# Shaping a minibinder against a cupredoxin-like domain

The target was a cupredoxin-like domain-containing protein from Actinomycetes.

Target sequence: MALELAGSPWAASRVAQTVGFSGAPADVAAATVVGGQQMAVITARTGSYSPENVQVRSGVPTTLVVQSVGAQGCVRSFVIRGEQKVLPVHGETRVELGVLQPGRLDYACGMGMYTGVITIV

Starting binder: QNRKEEEKEEMLKLFIDFARELLRYFYRKVGGNFENFLKMKGRERRRIIRYFRNFFIFFEDFFFD

Predicted complex (target, then binder):
């Protein structure tokens, strides 16, 4: 058992998650807070949601904006917190998340083929 | 009501798109070679099975309300 975790894949993975992939081409974006309101934006395209990780602050009323850019297939069935919303092929869908507690909020397409996470700090 | 008929028609189109996408995904993983399915790690096979299961659950929920 390795007590020192430097160079361990397990430790390196944990550190990368903590720092939000700052040293890699990570698909992480921060939300914008204006006037006590928080807005996080993701893009739905055929075969993906991006960025894969969006960081938001806890304690602030939060709106998730899903921008569809040629979105076809499973990504159009956007599932978050057990609620499904059908996304347009092009356009914008606003999802009111409310005030969030620290943690993680996963979203996925209806079949679970494409996923993403909102990291709430 | 026309709204319910429109919603069902849109959902049916979405189901068809899901089926096409799921079959395309399956073909990419397995291809025309069943050996690829045998060589998969168990986690990958379970993922494929889960996607098919989720598709049928989603379809069943639509018809059951």
């Amino acid at each position: 058992m390795a007590l020192e975790l430097a160079g361990s894949p397990w430790a390196a993975s944990r550190v990368a998650q903590t720092v939000g992939f700052s040293g890699a081409p990570a698909d992480v974006a921060a939300a914008t807070v204006v006037g006590g309101q928080q807005m996080a934006v993701i893009t739905a395209r055929t075969g993906s949601y991006s960025p894969e990780n969006v960081q938001v602050r806890s304690g602030v009323p939060t709106t998730l904006v899903v921008q569809s850019v040629g979105a076809q297939g499973c990504v159009r069935s956007f599932v978050i917190r057990g609620e499904q919303k059908v996304l347009p092929v092009h356009g914008e869908t606003r999802v009111e998340l409310g005030v969030l507690q620290p943690g993680r909020l996963d979203y996925a397409c209806g079949m679970g083929m494409y996923t993403g996470v909102i990291t709430i700090v | 009501q026309n709204r319910k008929e429109e919603e069902k028609e849109e959902m049916l189109k979405l189901f068809i798109d899901f089926a096409r996408e799921l079959l395309r995904y399956f073909y990419r993983k397995v291809g025309g070679n069943f050996e690829n399915f045998l060589k998969m790690k168990g986690r990958e096979r379970r993922r494929i099975i889960r996607y098919f299961r989720n598709f049928f659950i989603f379809f069943e929920d639509f018809f059951f309300d």

All structures and binding effects here were predicted by a model, so experiments might show otherwise.

## Around the target's methionine loop

The first design made the swap L22F in binder helix 1, where Leu22 rested against target Met111. When introduced into this binder, L22F was predicted to impair binding severely relative to the reference, meaning the best design so far, here the starting binder. No reliable bound arrangement emerged, and the swap was dropped. The ring may have been a poor shape for the space beside that methionine.

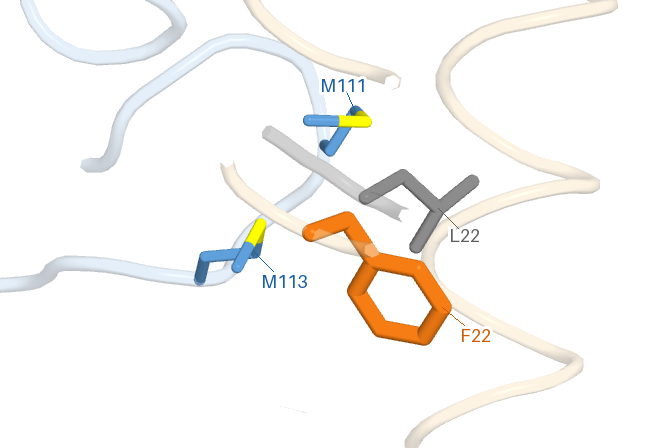
L22F laid onto the earlier design's pose, with the old side chain gray, the new one orange, and target Met111 and Met113 blue. In every panel, a dashed line is a polar contact in that particular model; the discussion ignores those that don't recur across predictions.

The next design paired L22A, at the same contact, with Y51F in helix 3, where Tyr51 lay against target Gly112 and Met113. Predicted binding went down sharply, and the binder could not be placed with confidence. Lost nonpolar bulk, the missing hydroxyl, or both could have been responsible.

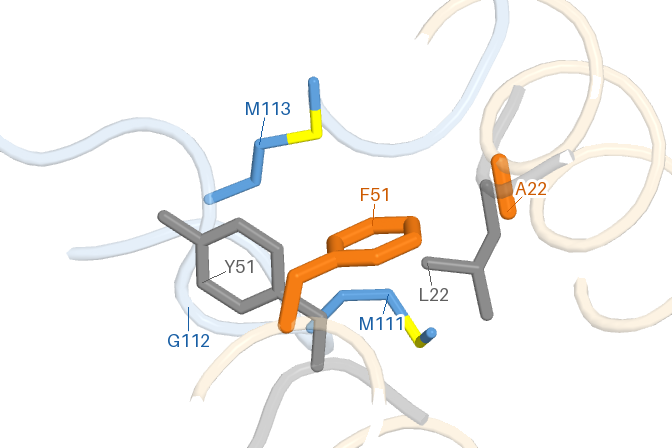
L22A and Y51F beside target Met111, Gly112 and Met113.

Y25N replaced a helix 1 tyrosine that touched target Met113. Taken alone, this variant was expected to bind about as tightly as the reference, which stayed unchanged. Binder Asn25 still reached Met113, and binder Leu22 now touched it too, perhaps making up for the missing ring.

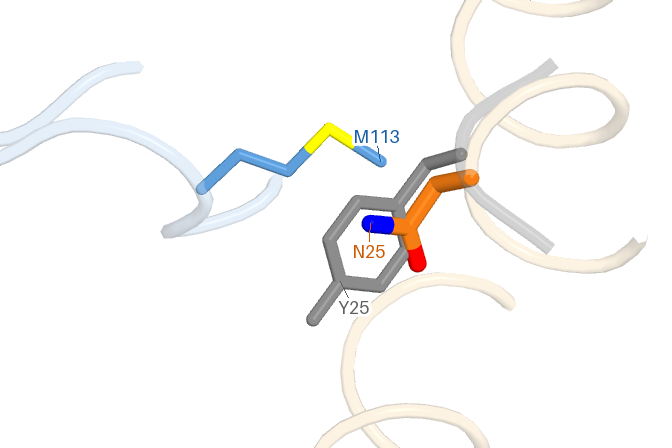
Y25N next to target Met113.

E21V and N54L came together. Binder Glu21 hydrogen-bonded to the target's Cys74 backbone and Tyr114 while packing against Met113 and Tyr114. Binder Asn54 leaned on target Met111 and hydrogen-bonded to its backbone. In the model, the pair seemed highly unfavorable to binding and gave no dependable complex. Nonpolar side chains cannot supply those hydrogen bonds, a likely cost, though neither swap's share could be separated.

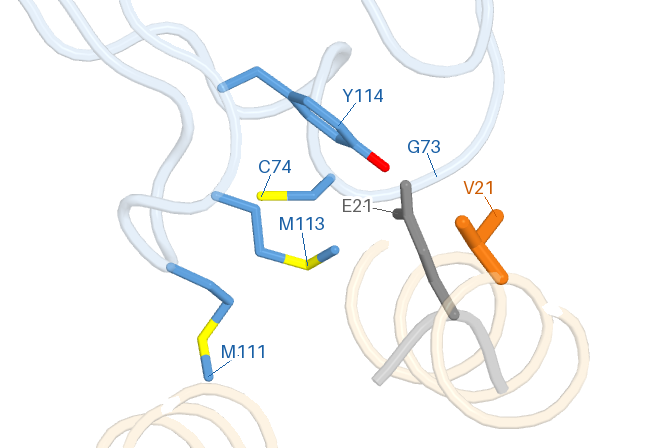
E21V among target Gly73, Cys74, Met111, Met113 and Tyr114.

## The edge near the target's strands

M11R changed a helix 1 methionine that only grazed target Gln84 and Val86. Once introduced, it improved predicted binding, and this design became the reference. Binder Arg11 made no lasting contact with the target, so the contacts did not explain the gain.

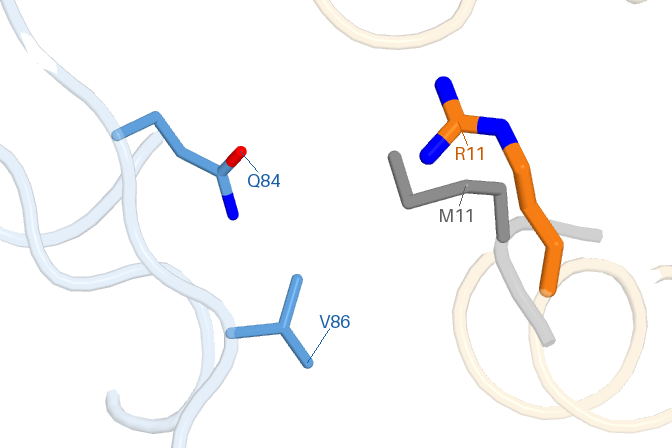
M11R with target Gln84 and Val86.

## The central patch and its flanks

Y51Q removed the binder ring lying on target Gly112 and Met113. Computed binding fell steeply, leaving no trustworthy pose. A flexible, polar glutamine probably could not replace the broad surface that tyrosine offered this loop.

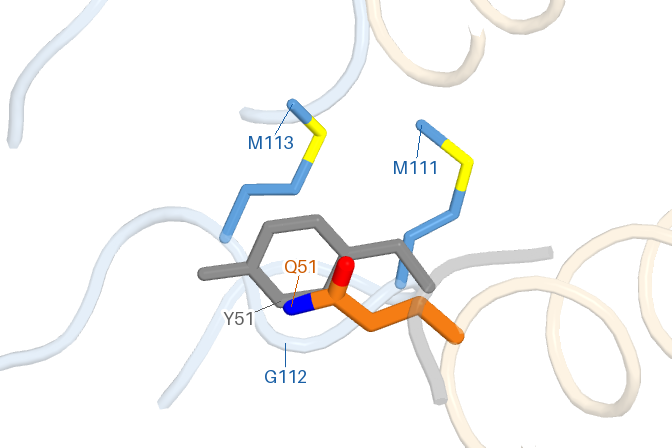
Y51Q facing target Met111, Gly112 and Met113.

L22M and Y25L altered the binder side chains touching target Met111 and Met113, respectively. By prediction, this variant might well have bound far less tightly than the reference, and its position on the target was uncertain. Both new residues were hydrophobic, suggesting that nonpolar character alone was not enough here.

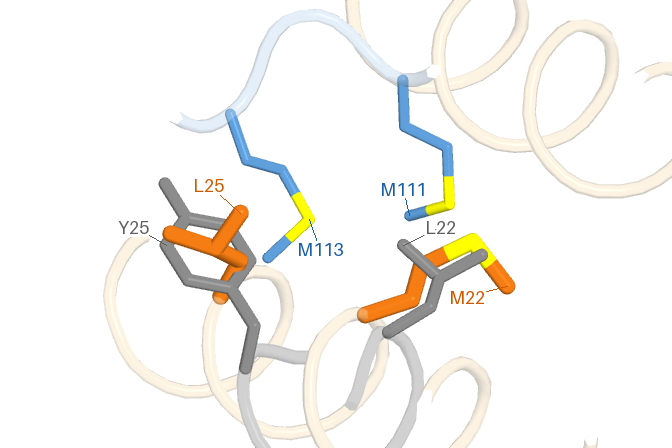
L22M and Y25L near target Met111 and Met113.

F18Y added a hydroxyl to binder Phe18, which sat in helix 1 against target Gly73, Cys74, Ser77 and Met111. Placed in the reference, it appeared strongly unfavorable to modelled binding, with no convincing docked structure. The hydroxyl may have crowded the site or been buried without a hydrogen-bond partner.

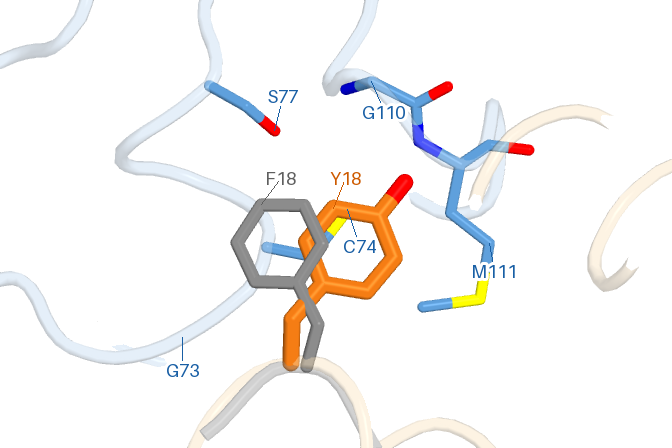
F18Y amid target Gly73, Cys74, Ser77, Gly110 and Met111.

F18I changed the same residue, accompanied by F58R in helix 3, where Phe58 touched target Ser77 and Gln84. Together the swaps were predicted to improve binding, and both joined M11R in the reference. Binder Ile18 kept target Gly73, Cys74 and Met111 but lost Ser77, binder Arg58 met target Gly110, and binder Glu21 slipped away from target Met113. A smaller nonpolar residue may have fitted the center more easily, or arginine may have suited the rim, but neither swap was tested alone.

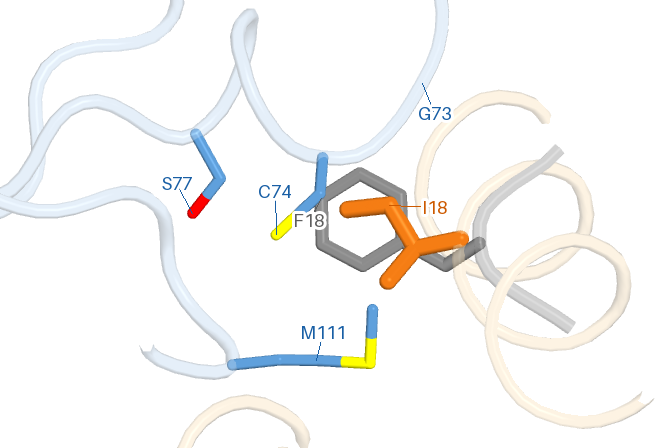
F18I with target Gly73, Cys74, Ser77 and Met111.

L14F enlarged a helix 1 leucine lying against target Arg76 and Val86. Predicted binding went down, and leucine stayed. Binder Phe14 kept those partners and added target Ser77, so lost contacts were not the explanation. The rigid ring may simply have fitted less comfortably.

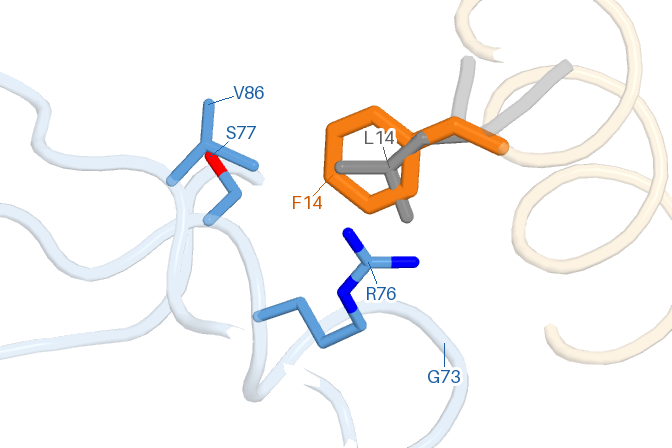
L14F beside target Gly73, Arg76, Ser77 and Val86.

## Helices 3 and 1 against the target's loops

Y51V and F62T both lay in binder helix 3. In the reference, Tyr51 covered target Met111, Gly112 and Met113, and Phe62 touched target Gln84. The variant was expected to bind much less tightly. Binder Val51 still reached the methionines but missed Gly112, while binder Thr62 had no persistent partner. Losing aromatic surface at either site could have accounted for the drop.

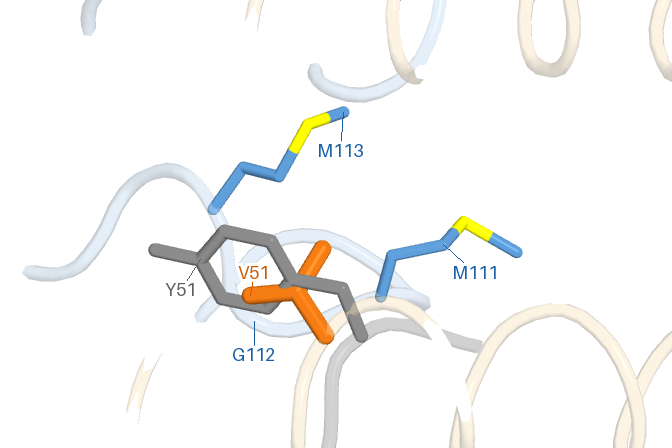
Y51V against target Met111, Gly112 and Met113.

L22V shortened the binder leucine resting on target Met111. In the reference background, it seemed very unfavorable to computed binding. Yet binder Val22 still touched Met111, binder Arg58 now did too, and binder Glu21 regained target Met113. These contacts did not account for the loss, though the shorter, beta-branched valine may have packed less snugly or weakened the helix.

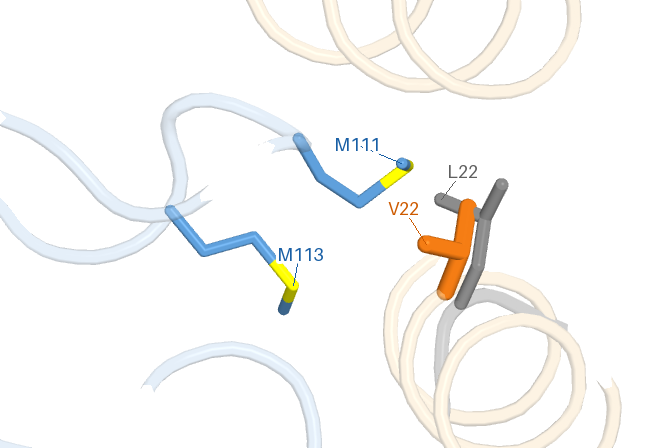
L22V near target Met111 and Met113, with the old binder laid onto the new pose.

E21M and Y25K replaced binder Glu21, hydrogen-bonded to target Tyr114 and the Cys74 backbone, and binder Tyr25, which lay on target Met113. Introduced together, they greatly impaired predicted binding, and the model settled on no reliable complex. Since position 25 had tolerated asparagine, the lost glutamate hydrogen bonds were a plausible cause, although lysine could have carried its own penalty.

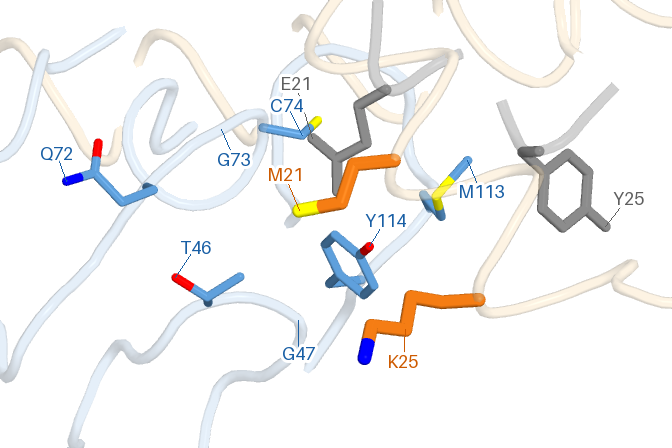
E21M and Y25K laid onto the earlier design's pose, with target Thr46, Gly47, Gln72, Gly73, Cys74, Met113 and Tyr114.

L22K put a charged side chain where the binder's leucine met target Met111. Modelled binding dropped a long way, and the binder's placement became doubtful. Burying a charge was probably costly. Together with the phenylalanine and valine results, this suggested a site that selected for leucine's particular shape.

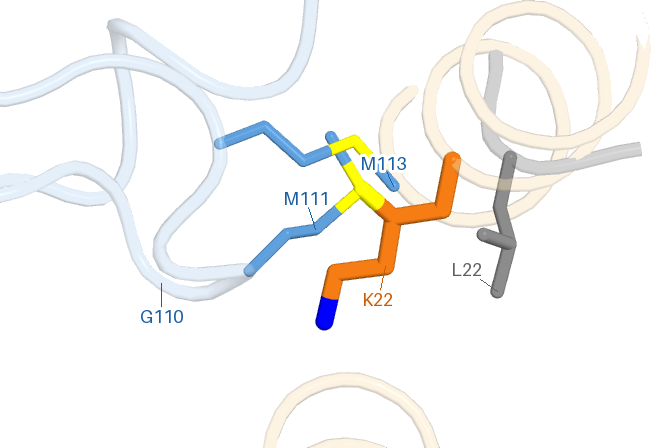
L22K with target Gly110, Met111 and Met113.

## The middle of helix 1 and a site on helix 3

I18M exchanged the binder isoleucine touching target Gly73, Cys74 and Met111 for an unbranched side chain. Taken alone, the swap might well have tightened binding, according to the prediction, and it entered the reference. Binder Met18 kept Cys74 and Met111 and traded Gly73 for target Ser77, while binder Glu21 again touched target Met113. Flexible, nonpolar methionine may have followed this surface more closely than a branched side chain could.

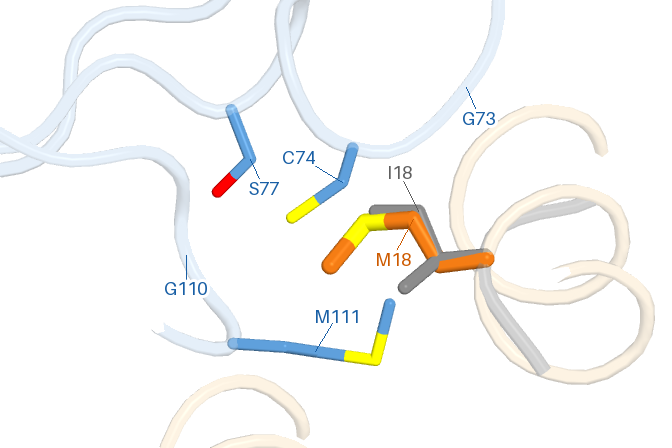
I18M among target Gly73, Cys74, Ser77, Gly110 and Met111.

L14I moved the branch point of binder Leu14, which by then touched target Gly73, Arg76 and Val86. It seemed inconsequential for predicted binding and was not kept. Binder Ile14 retained only Arg76, while binder Phe62 gained target Ser77, possibly offsetting the loss.

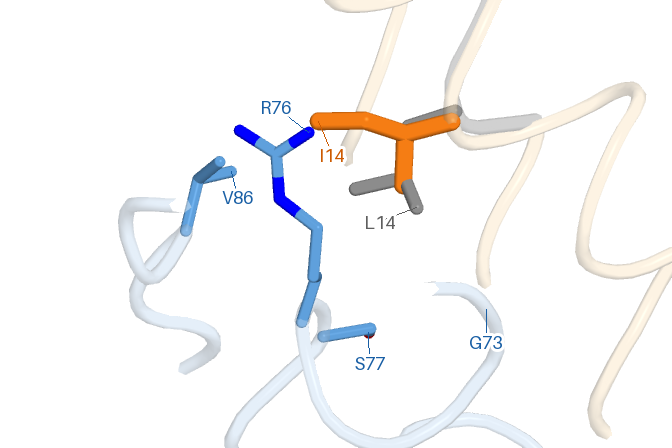
L14I near target Gly73, Arg76, Ser77 and Val86.

I49L changed a helix 3 residue with no stable contact to the target. In this binder it had no appreciable effect on computed binding, and the reference stood. Binder Leu49 also stayed clear of the target, which probably explained the indifference.

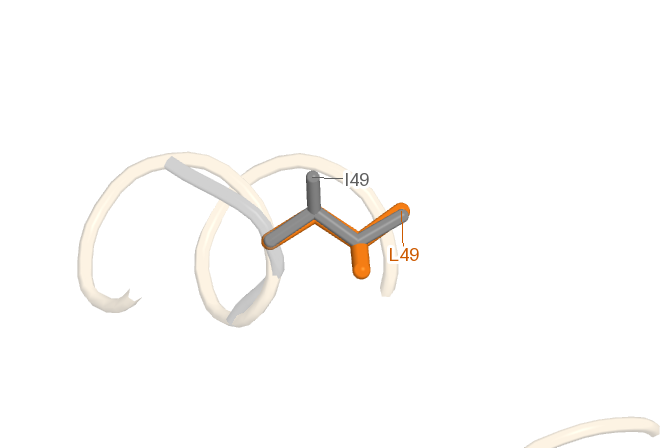
I49L, with no target residue close enough to be drawn.

## The interface as a whole

The best design carried M11R, F18M (by way of isoleucine) and F58R. It was predicted to bind far better than the starting binder, and its interface was modelled with confidence.

Final binder: QNRKEEEKEERLKLFIDMARELLRYFYRKVGGNFENFLKMKGRERRRIIRYFRNFFIRFEDFFFD

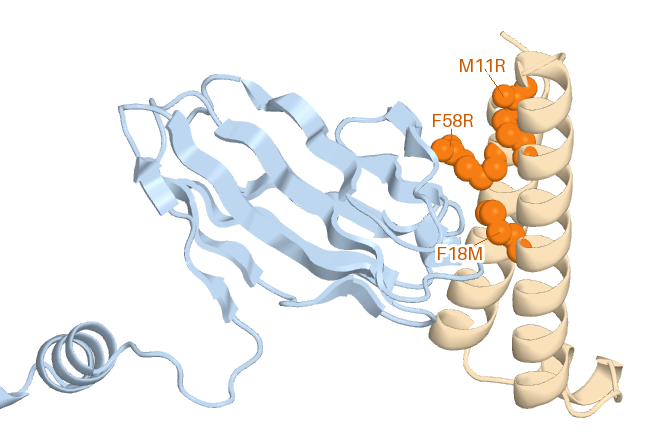
The final complex, with the target pale blue, the binder pale orange, and side chains that differ from the start as orange spheres.

The predictions favored a binder that enclosed the target loop from Gly110 to Met113 with closely fitting, mostly nonpolar side chains. Binder Met18, Leu22 and Phe55 gathered around target Met111, and binder Tyr51 covered Gly112 and Met113. Methionine was preferred at position 18, leucine at 22 and tyrosine at 51, while Phe55 was never varied. Binder Glu21 and Asn54 supplied hydrogen bonds to the target backbone, with Glu21 also bonding to target Tyr114. Both looked worth keeping, though they were changed only in paired swaps.

Toward the edges, binder position 14 suited leucine or isoleucine against target Arg76, which also formed a salt bridge with the untested binder Glu10. Binder Arg58 met target Gly110, and binder Phe62 met target Gln84, though neither contribution was isolated. On the binder, arginine was favored at position 11 without a steady contact, and positions 25 and 49 tolerated asparagine and leucine, respectively.

The predictions argued against an aromatic ring at binder position 14, tyrosine at 18, a change of shape or charge at 22, loss of the ring at 51, and designs that gave up the hydrogen bonds of Glu21 or Asn54.